# Designing a minibinder against the pEK499-p136 HEPN domain-containing protein

Our target is the pEK499-p136 HEPN domain-containing protein from Bradyrhizobium.

Target sequence: MALTKLQRKLITEIEHIASSAGQDYRHIEEYEEAARTPKLRIIKKQMIIGDVVALYTLADELLSNVICHVYFKKPGKGFSYKALWRTKKFSAFAYHVLDNLYPLQKMSLIHEIKPVPKNIRDTLNRLNALRNALAHSFFPENRKSYRETKAVTYKDHDIFSNEGFDLFATDGQELIDYLLERAYGVKPDSF

Starting minibinder: MRRFLIGSAVKILEKHGDDVEEAVKGFEEYLSRIYGIISPDVESHEEVVELVRSALKVLERRRS

Nothing here has been measured: every structure and every effect on binding is a model's prediction.

## The binder's first helix

We begin by changing the binder's Ile12 to Lys, which is predicted to weaken binding. Isoleucine, on the first helix, rests against the target's Pro188 and Phe191, and with lysine the model cannot settle on a placement for the binder. A charged side chain is probably a poor partner for those nonpolar rings. We keep isoleucine.

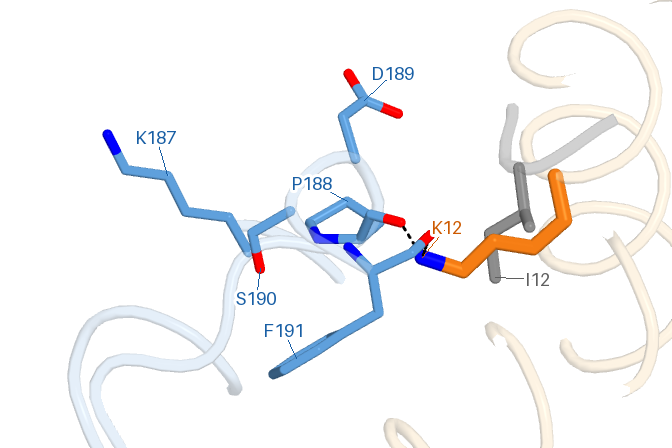
Ile12 to Lys near the target's Pro188 and Phe191, with the old side chain in gray, the new one in orange and target residues in blue. Only one of the repeated predictions is pictured each time, with dashes for its possible hydrogen bonds; the discussion ignores those that don't recur across predictions.

On the same helix, Phe4 to Ile is predicted to strengthen binding. Phenylalanine lies against the target's Gln173, Ile176 and Leu180. Isoleucine trades Leu180 for Leu55, and its backbone hydrogen-bonds to Gln173. Nearby, the binder's Arg3 shifts from the target's Phe165 to Ala169. A compact, branched side chain may let the helix seat better. This variant becomes the parent sequence, the one we build on.

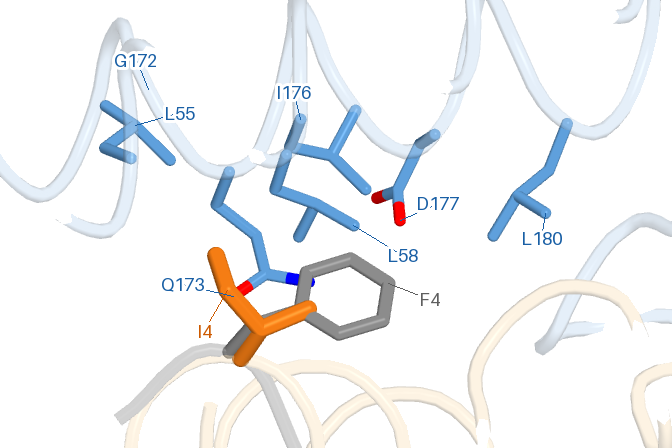
Phe4 to Ile among the target's Leu55, Gln173, Ile176 and Leu180.

## Around the target's C-terminal tail

On the binder's second helix, Tyr30 to Phe leaves predicted binding about the same. Both rings touch the target's Val186, Pro188 and Phe191, and phenylalanine also reaches Leu180. The hydroxyl seems dispensable in this setting, but removing it gains nothing, so tyrosine stays.

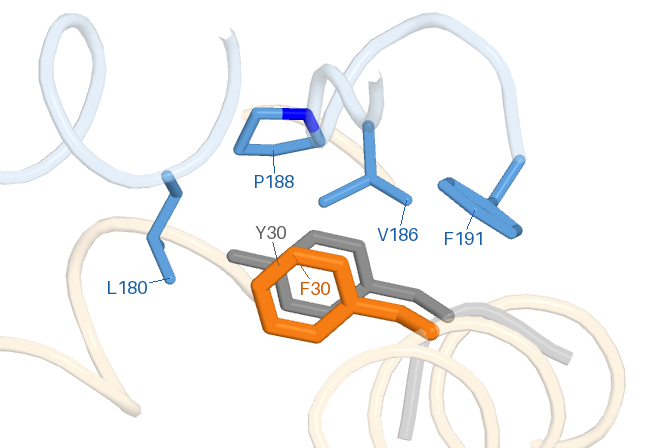
Tyr30 to Phe beside the target's Leu180, Val186, Pro188 and Phe191.

What about Gly26 to Lys, also on the second helix? Predicted binding is essentially unchanged. Glycine only grazes the target's Phe191, whereas lysine lies against it. That residue ends the target chain and may be too mobile to reward extra contact. We leave glycine in place.

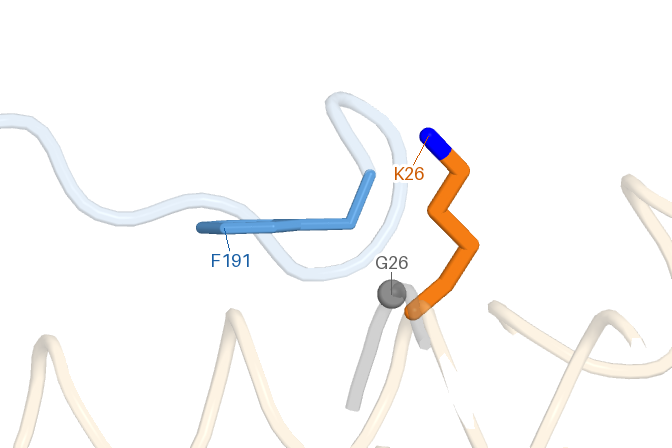
Gly26 to Lys next to the target's Phe191.

Back on the first helix, Lys15 to His makes no appreciable difference to predicted binding. Lysine touches the target's Ser190 and Phe191 and hydrogen-bonds to the Ser190 backbone. Histidine moves both its packing and its hydrogen bond to Asp189. One hold on the tail seems as good as the other, and we retain lysine.

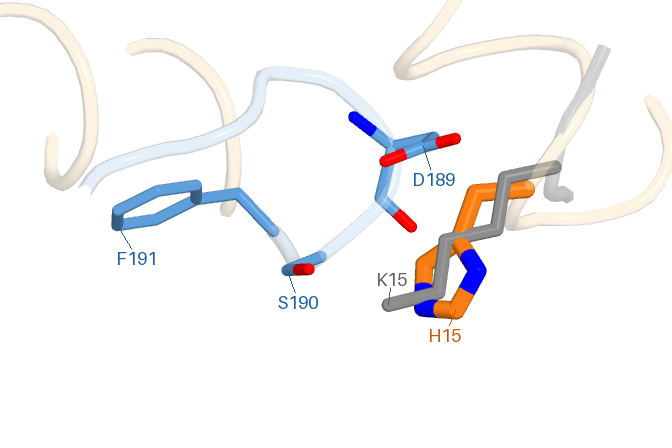
Lys15 to His alongside the target's Asp189, Ser190 and Phe191.

Further up that helix, Ser8 to Ile is predicted to strengthen binding. Both side chains touch the target's Pro188, but isoleucine offers the ring more nonpolar surface. Elsewhere, the binder's Ile34 gains contact with the target's Leu180 and Tyr184, while the binder's Lys15 loses its hydrogen bond to the tail. Better hydrophobic packing is the likely benefit, and Ile8 joins the parent sequence.

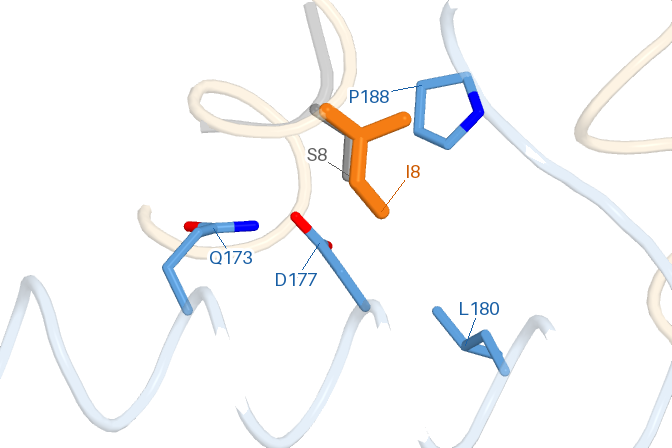
Ser8 to Ile near the target's Gln173, Asp177, Leu180 and Pro188.

One turn along, Lys11 to Asn is predicted to weaken binding sharply. Lysine forms a salt bridge with the target's Asp177 and leans on Pro188. Asparagine is shorter and neutral, so it cannot supply that charge pairing, and the variant has no reliable docked position. Lysine stays.

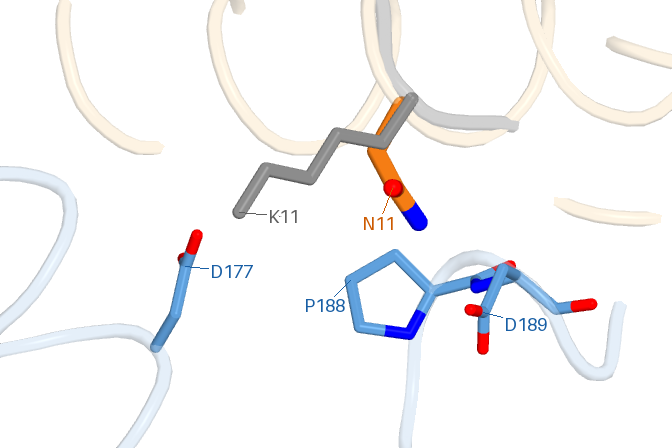
Lys11 to Asn, laid onto the earlier design's pose, near the target's Asp177 and Pro188.

We return to Tyr30 to Phe, now with Ile8 present, and the prediction is weaker binding. Phenylalanine keeps the target's Val186 and Phe191 but loses tyrosine's contact with Pro188, and the binder's Ile34 slips off the target's Leu180 and Val186. The binder's Lys15 regains its hydrogen bond, apparently without compensating. A substitution that was neutral earlier now carries a cost, perhaps because Ile8 alters the packing around the same proline. We keep Tyr30.

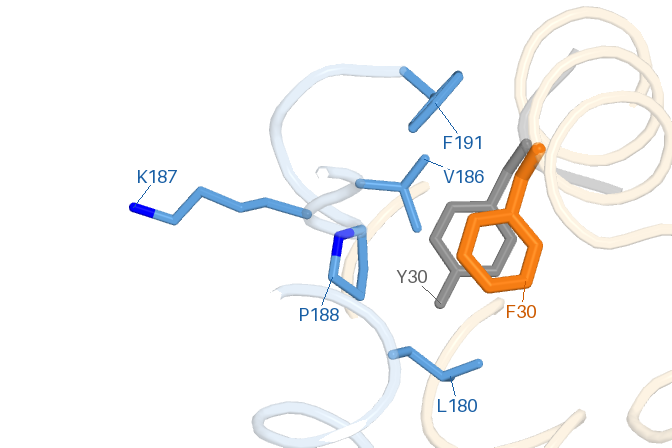
Tyr30 to Phe in the Ile8 background, with the target's Val186, Pro188 and Phe191.

With Lys11 to Glu, the model predicts much weaker binding. The salt bridge to the target's Asp177 is no longer possible, and no dependable complex emerges. Two acids would be expected to repel, but neutral asparagine also fares badly, so losing the lysine may be explanation enough. The parent sequence stands.

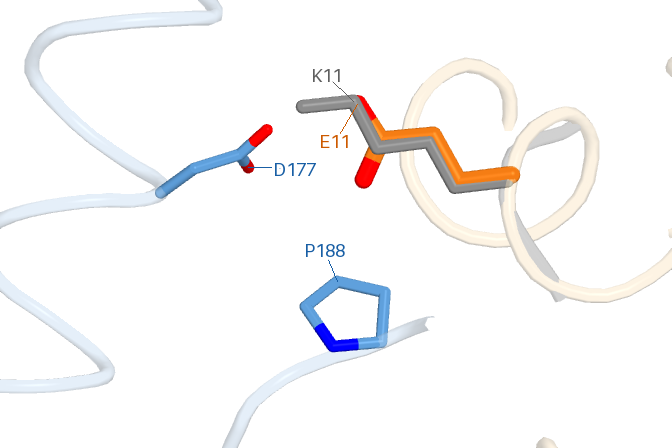
Lys11 to Glu, laid onto the earlier design's pose, beside the target's Asp177 and Pro188.

Glu29 to Leu, on the second helix, has little effect on predicted binding. Either side chain rests on the target's Phe191, and no other contact changes. You might expect leucine to suit an aromatic neighbor, but glutamate's methylene groups may already provide what is needed. We stay with glutamate.

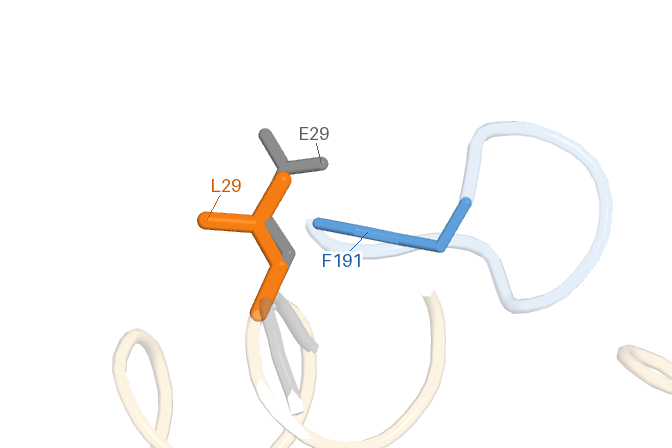
Glu29 to Leu against the target's Phe191.

## The binder's loop and the target's Ser80 region

In the loop after the second helix, Tyr35 to Glu is predicted to strengthen binding. Tyrosine merely brushes the target's Tyr184. Glutamate settles against Tyr184 and Ser80, and hydrogen-bonds to Ser80 and to the backbone of Tyr81 and Lys82. Its own backbone also bonds to Lys82.

A carboxylate is a good acceptor for hydroxyl and backbone NH groups, and this new polar attachment probably accounts for the gain, even though the binder's Ile34 loses touch with the target's Val186. We carry Glu35 forward.

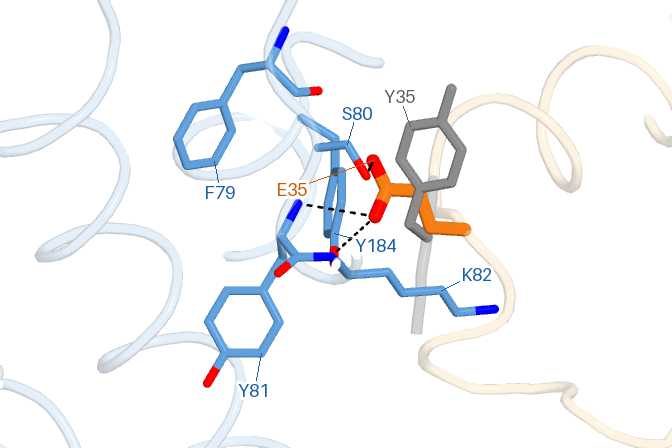
Tyr35 to Glu with the target's Ser80, Tyr81, Lys82 and Tyr184.

## Against the target's helices

Near the start of the first helix, Arg3 to Lys is predicted to weaken binding severely. Arginine makes a salt bridge with the target's Asp51, packs against Ala169 and hydrogen-bonds to that alanine's backbone. Lysine preserves only the packing. Positive charge alone seems insufficient, and arginine's longer reach and broad guanidinium group may be what lets it engage both partners. Arg3 remains.

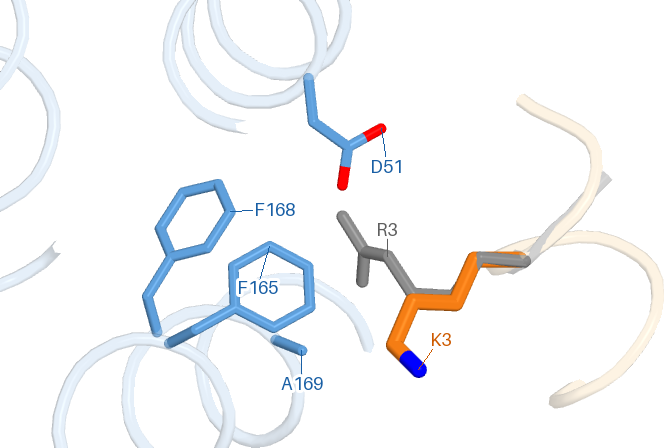
Arg3 to Lys near the target's Asp51, Phe165 and Ala169.

Arg3 to Gly also brings a large predicted loss of binding, and the binder's position becomes uncertain. Glycine has no side chain to offer the target's Asp51 or Ala169, and its flexibility may loosen the helix too. We discard this variant.

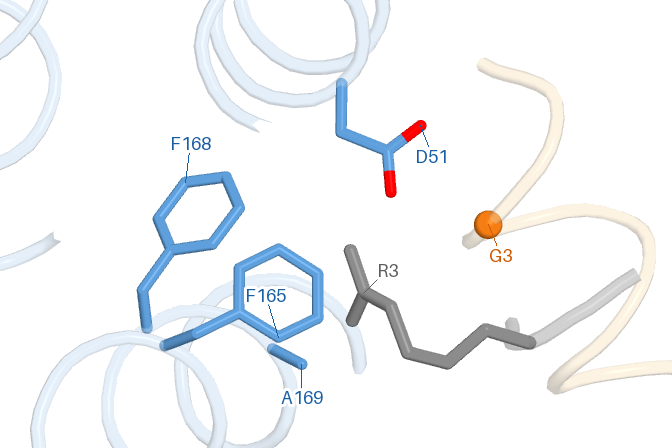
Arg3 to Gly beside the target's Asp51 and Ala169.

In the binder's loop, Ile38 to Leu is predicted to weaken binding greatly. Isoleucine sits against the target's Leu58 and Leu180, while the leucine variant yields no trustworthy arrangement. These side chains match in size and differ in where they branch, so shape may matter here, although we have no reliable new contacts to confirm that. Ile38 stays.

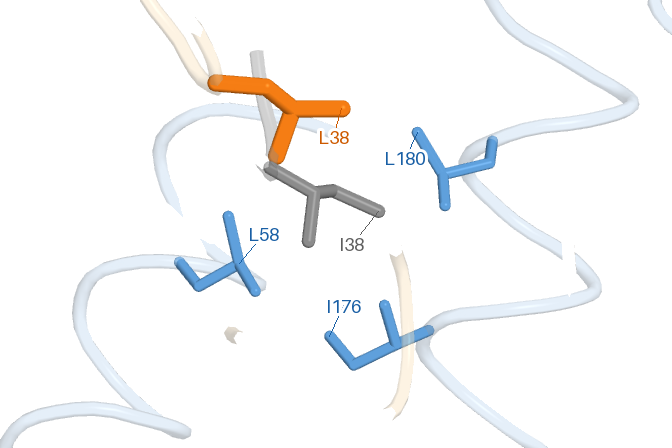
Ile38 to Leu among the target's Leu58, Ile176 and Leu180.

Now we take Ile4 to Phe, restoring the starting residue, and predicted binding weakens steeply. Phenylalanine keeps the contacts with the target's Leu55, Gln173 and Ile176, including the backbone hydrogen bond, and even adds Leu58. The losses lie elsewhere. The binder's Met1 leaves the target's Leu55, and the binder's Glu35 loses both its Tyr184 packing and its hydrogen bond to the Lys82 backbone. The bulky ring may nudge the whole binder out of position, so we keep isoleucine.

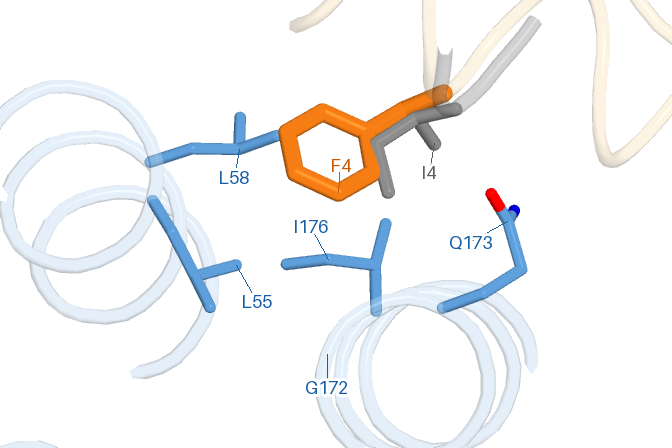
Ile4 to Phe among the target's Leu55, Leu58, Gln173 and Ile176.

Next door, Arg3 to Gln is predicted to weaken binding. Arginine's salt bridge and hydrogen bond disappear, and glutamine only skims the target's Asp51, Phe165, Ala169 and Gln173. Farther away, the binder's Arg33 gains a hydrogen bond to the target's Tyr184 backbone, and the binder's Glu35 gains packing with Lys82. Those gains might soften the loss, but the contacts do not settle why glutamine costs less than lysine. We retain arginine.

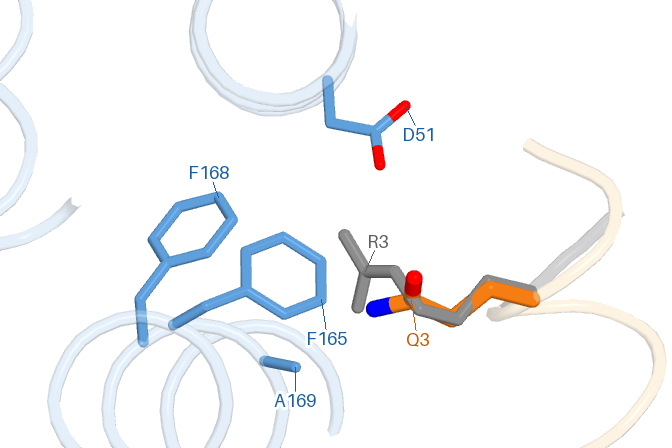
Arg3 to Gln near the target's Asp51, Phe165 and Ala169.

We revisit Lys11 to Asn, this time with Glu35 present, and again it is predicted to weaken binding sharply. The model finds no convincing way to dock the variant. The added loop contacts apparently cannot replace lysine's hold on the target's Asp177 and Pro188, and the parent sequence is unchanged.

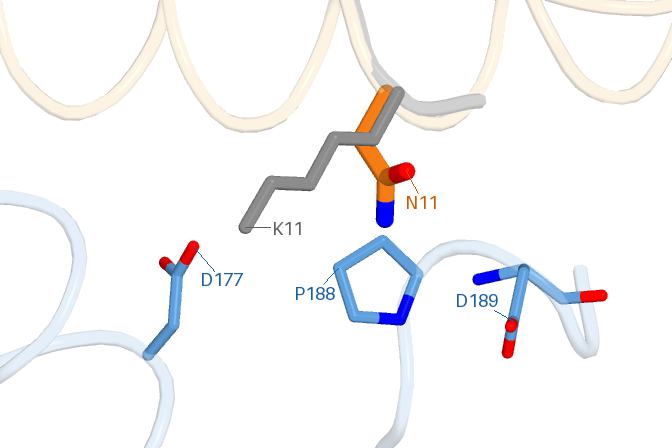
Lys11 to Asn in the Glu35 background, laid onto the earlier design's pose, near the target's Asp177 and Pro188.

## What this target wants from a binder

The best design combines Phe4 to Ile, Ser8 to Ile and Tyr35 to Glu. It is predicted to bind far more strongly than the starting design, and its interface is modelled with confidence.

Final minibinder: MRRILIGIAVKILEKHGDDVEEAVKGFEEYLSRIEGIISPDVESHEEVVELVRSALKVLERRRS

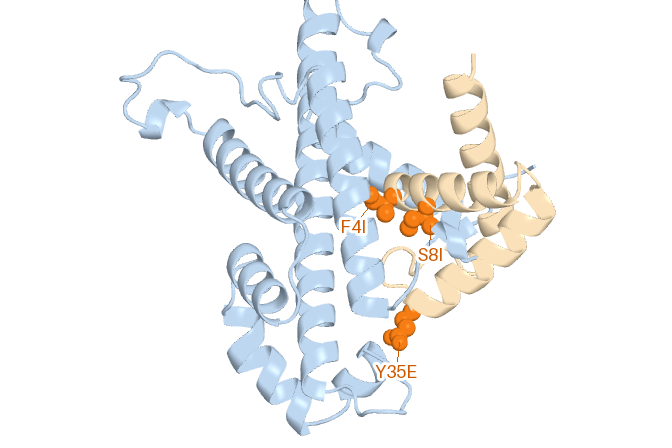
The final complex, with the target in pale blue, the binder in pale orange and the side chains that differ from the start as orange spheres.

The predictions favor two positive anchors on the binder's first helix: arginine at position 3 for the target's Asp51 and Ala169 backbone, and lysine at position 11 for Asp177. In the binder's loop, they favor glutamate at position 35, hydrogen-bonded to the target's Ser80 to Lys82 stretch.

They also favor closely fitted nonpolar side chains. The binder's Ile4 meets the target's Leu55 and Ile176, and its Ile38 meets Leu58 and Leu180. The binder's Ile8, Ile12 and Tyr30 gather around the target's Pro188, with the latter two also touching Phe191. Binder positions 15, 26 and 29, around the tip of the tail, tolerate the substitutions tried without benefiting from them.

The predictions argue against shortening or neutralizing either anchor, putting lysine at position 12, or placing a bulky ring at position 4. Be wary, too, of substitutions that look conservative: Arg3 to Lys, Ile38 to Leu and, once Ile8 is present, Tyr30 to Phe are all predicted to weaken binding.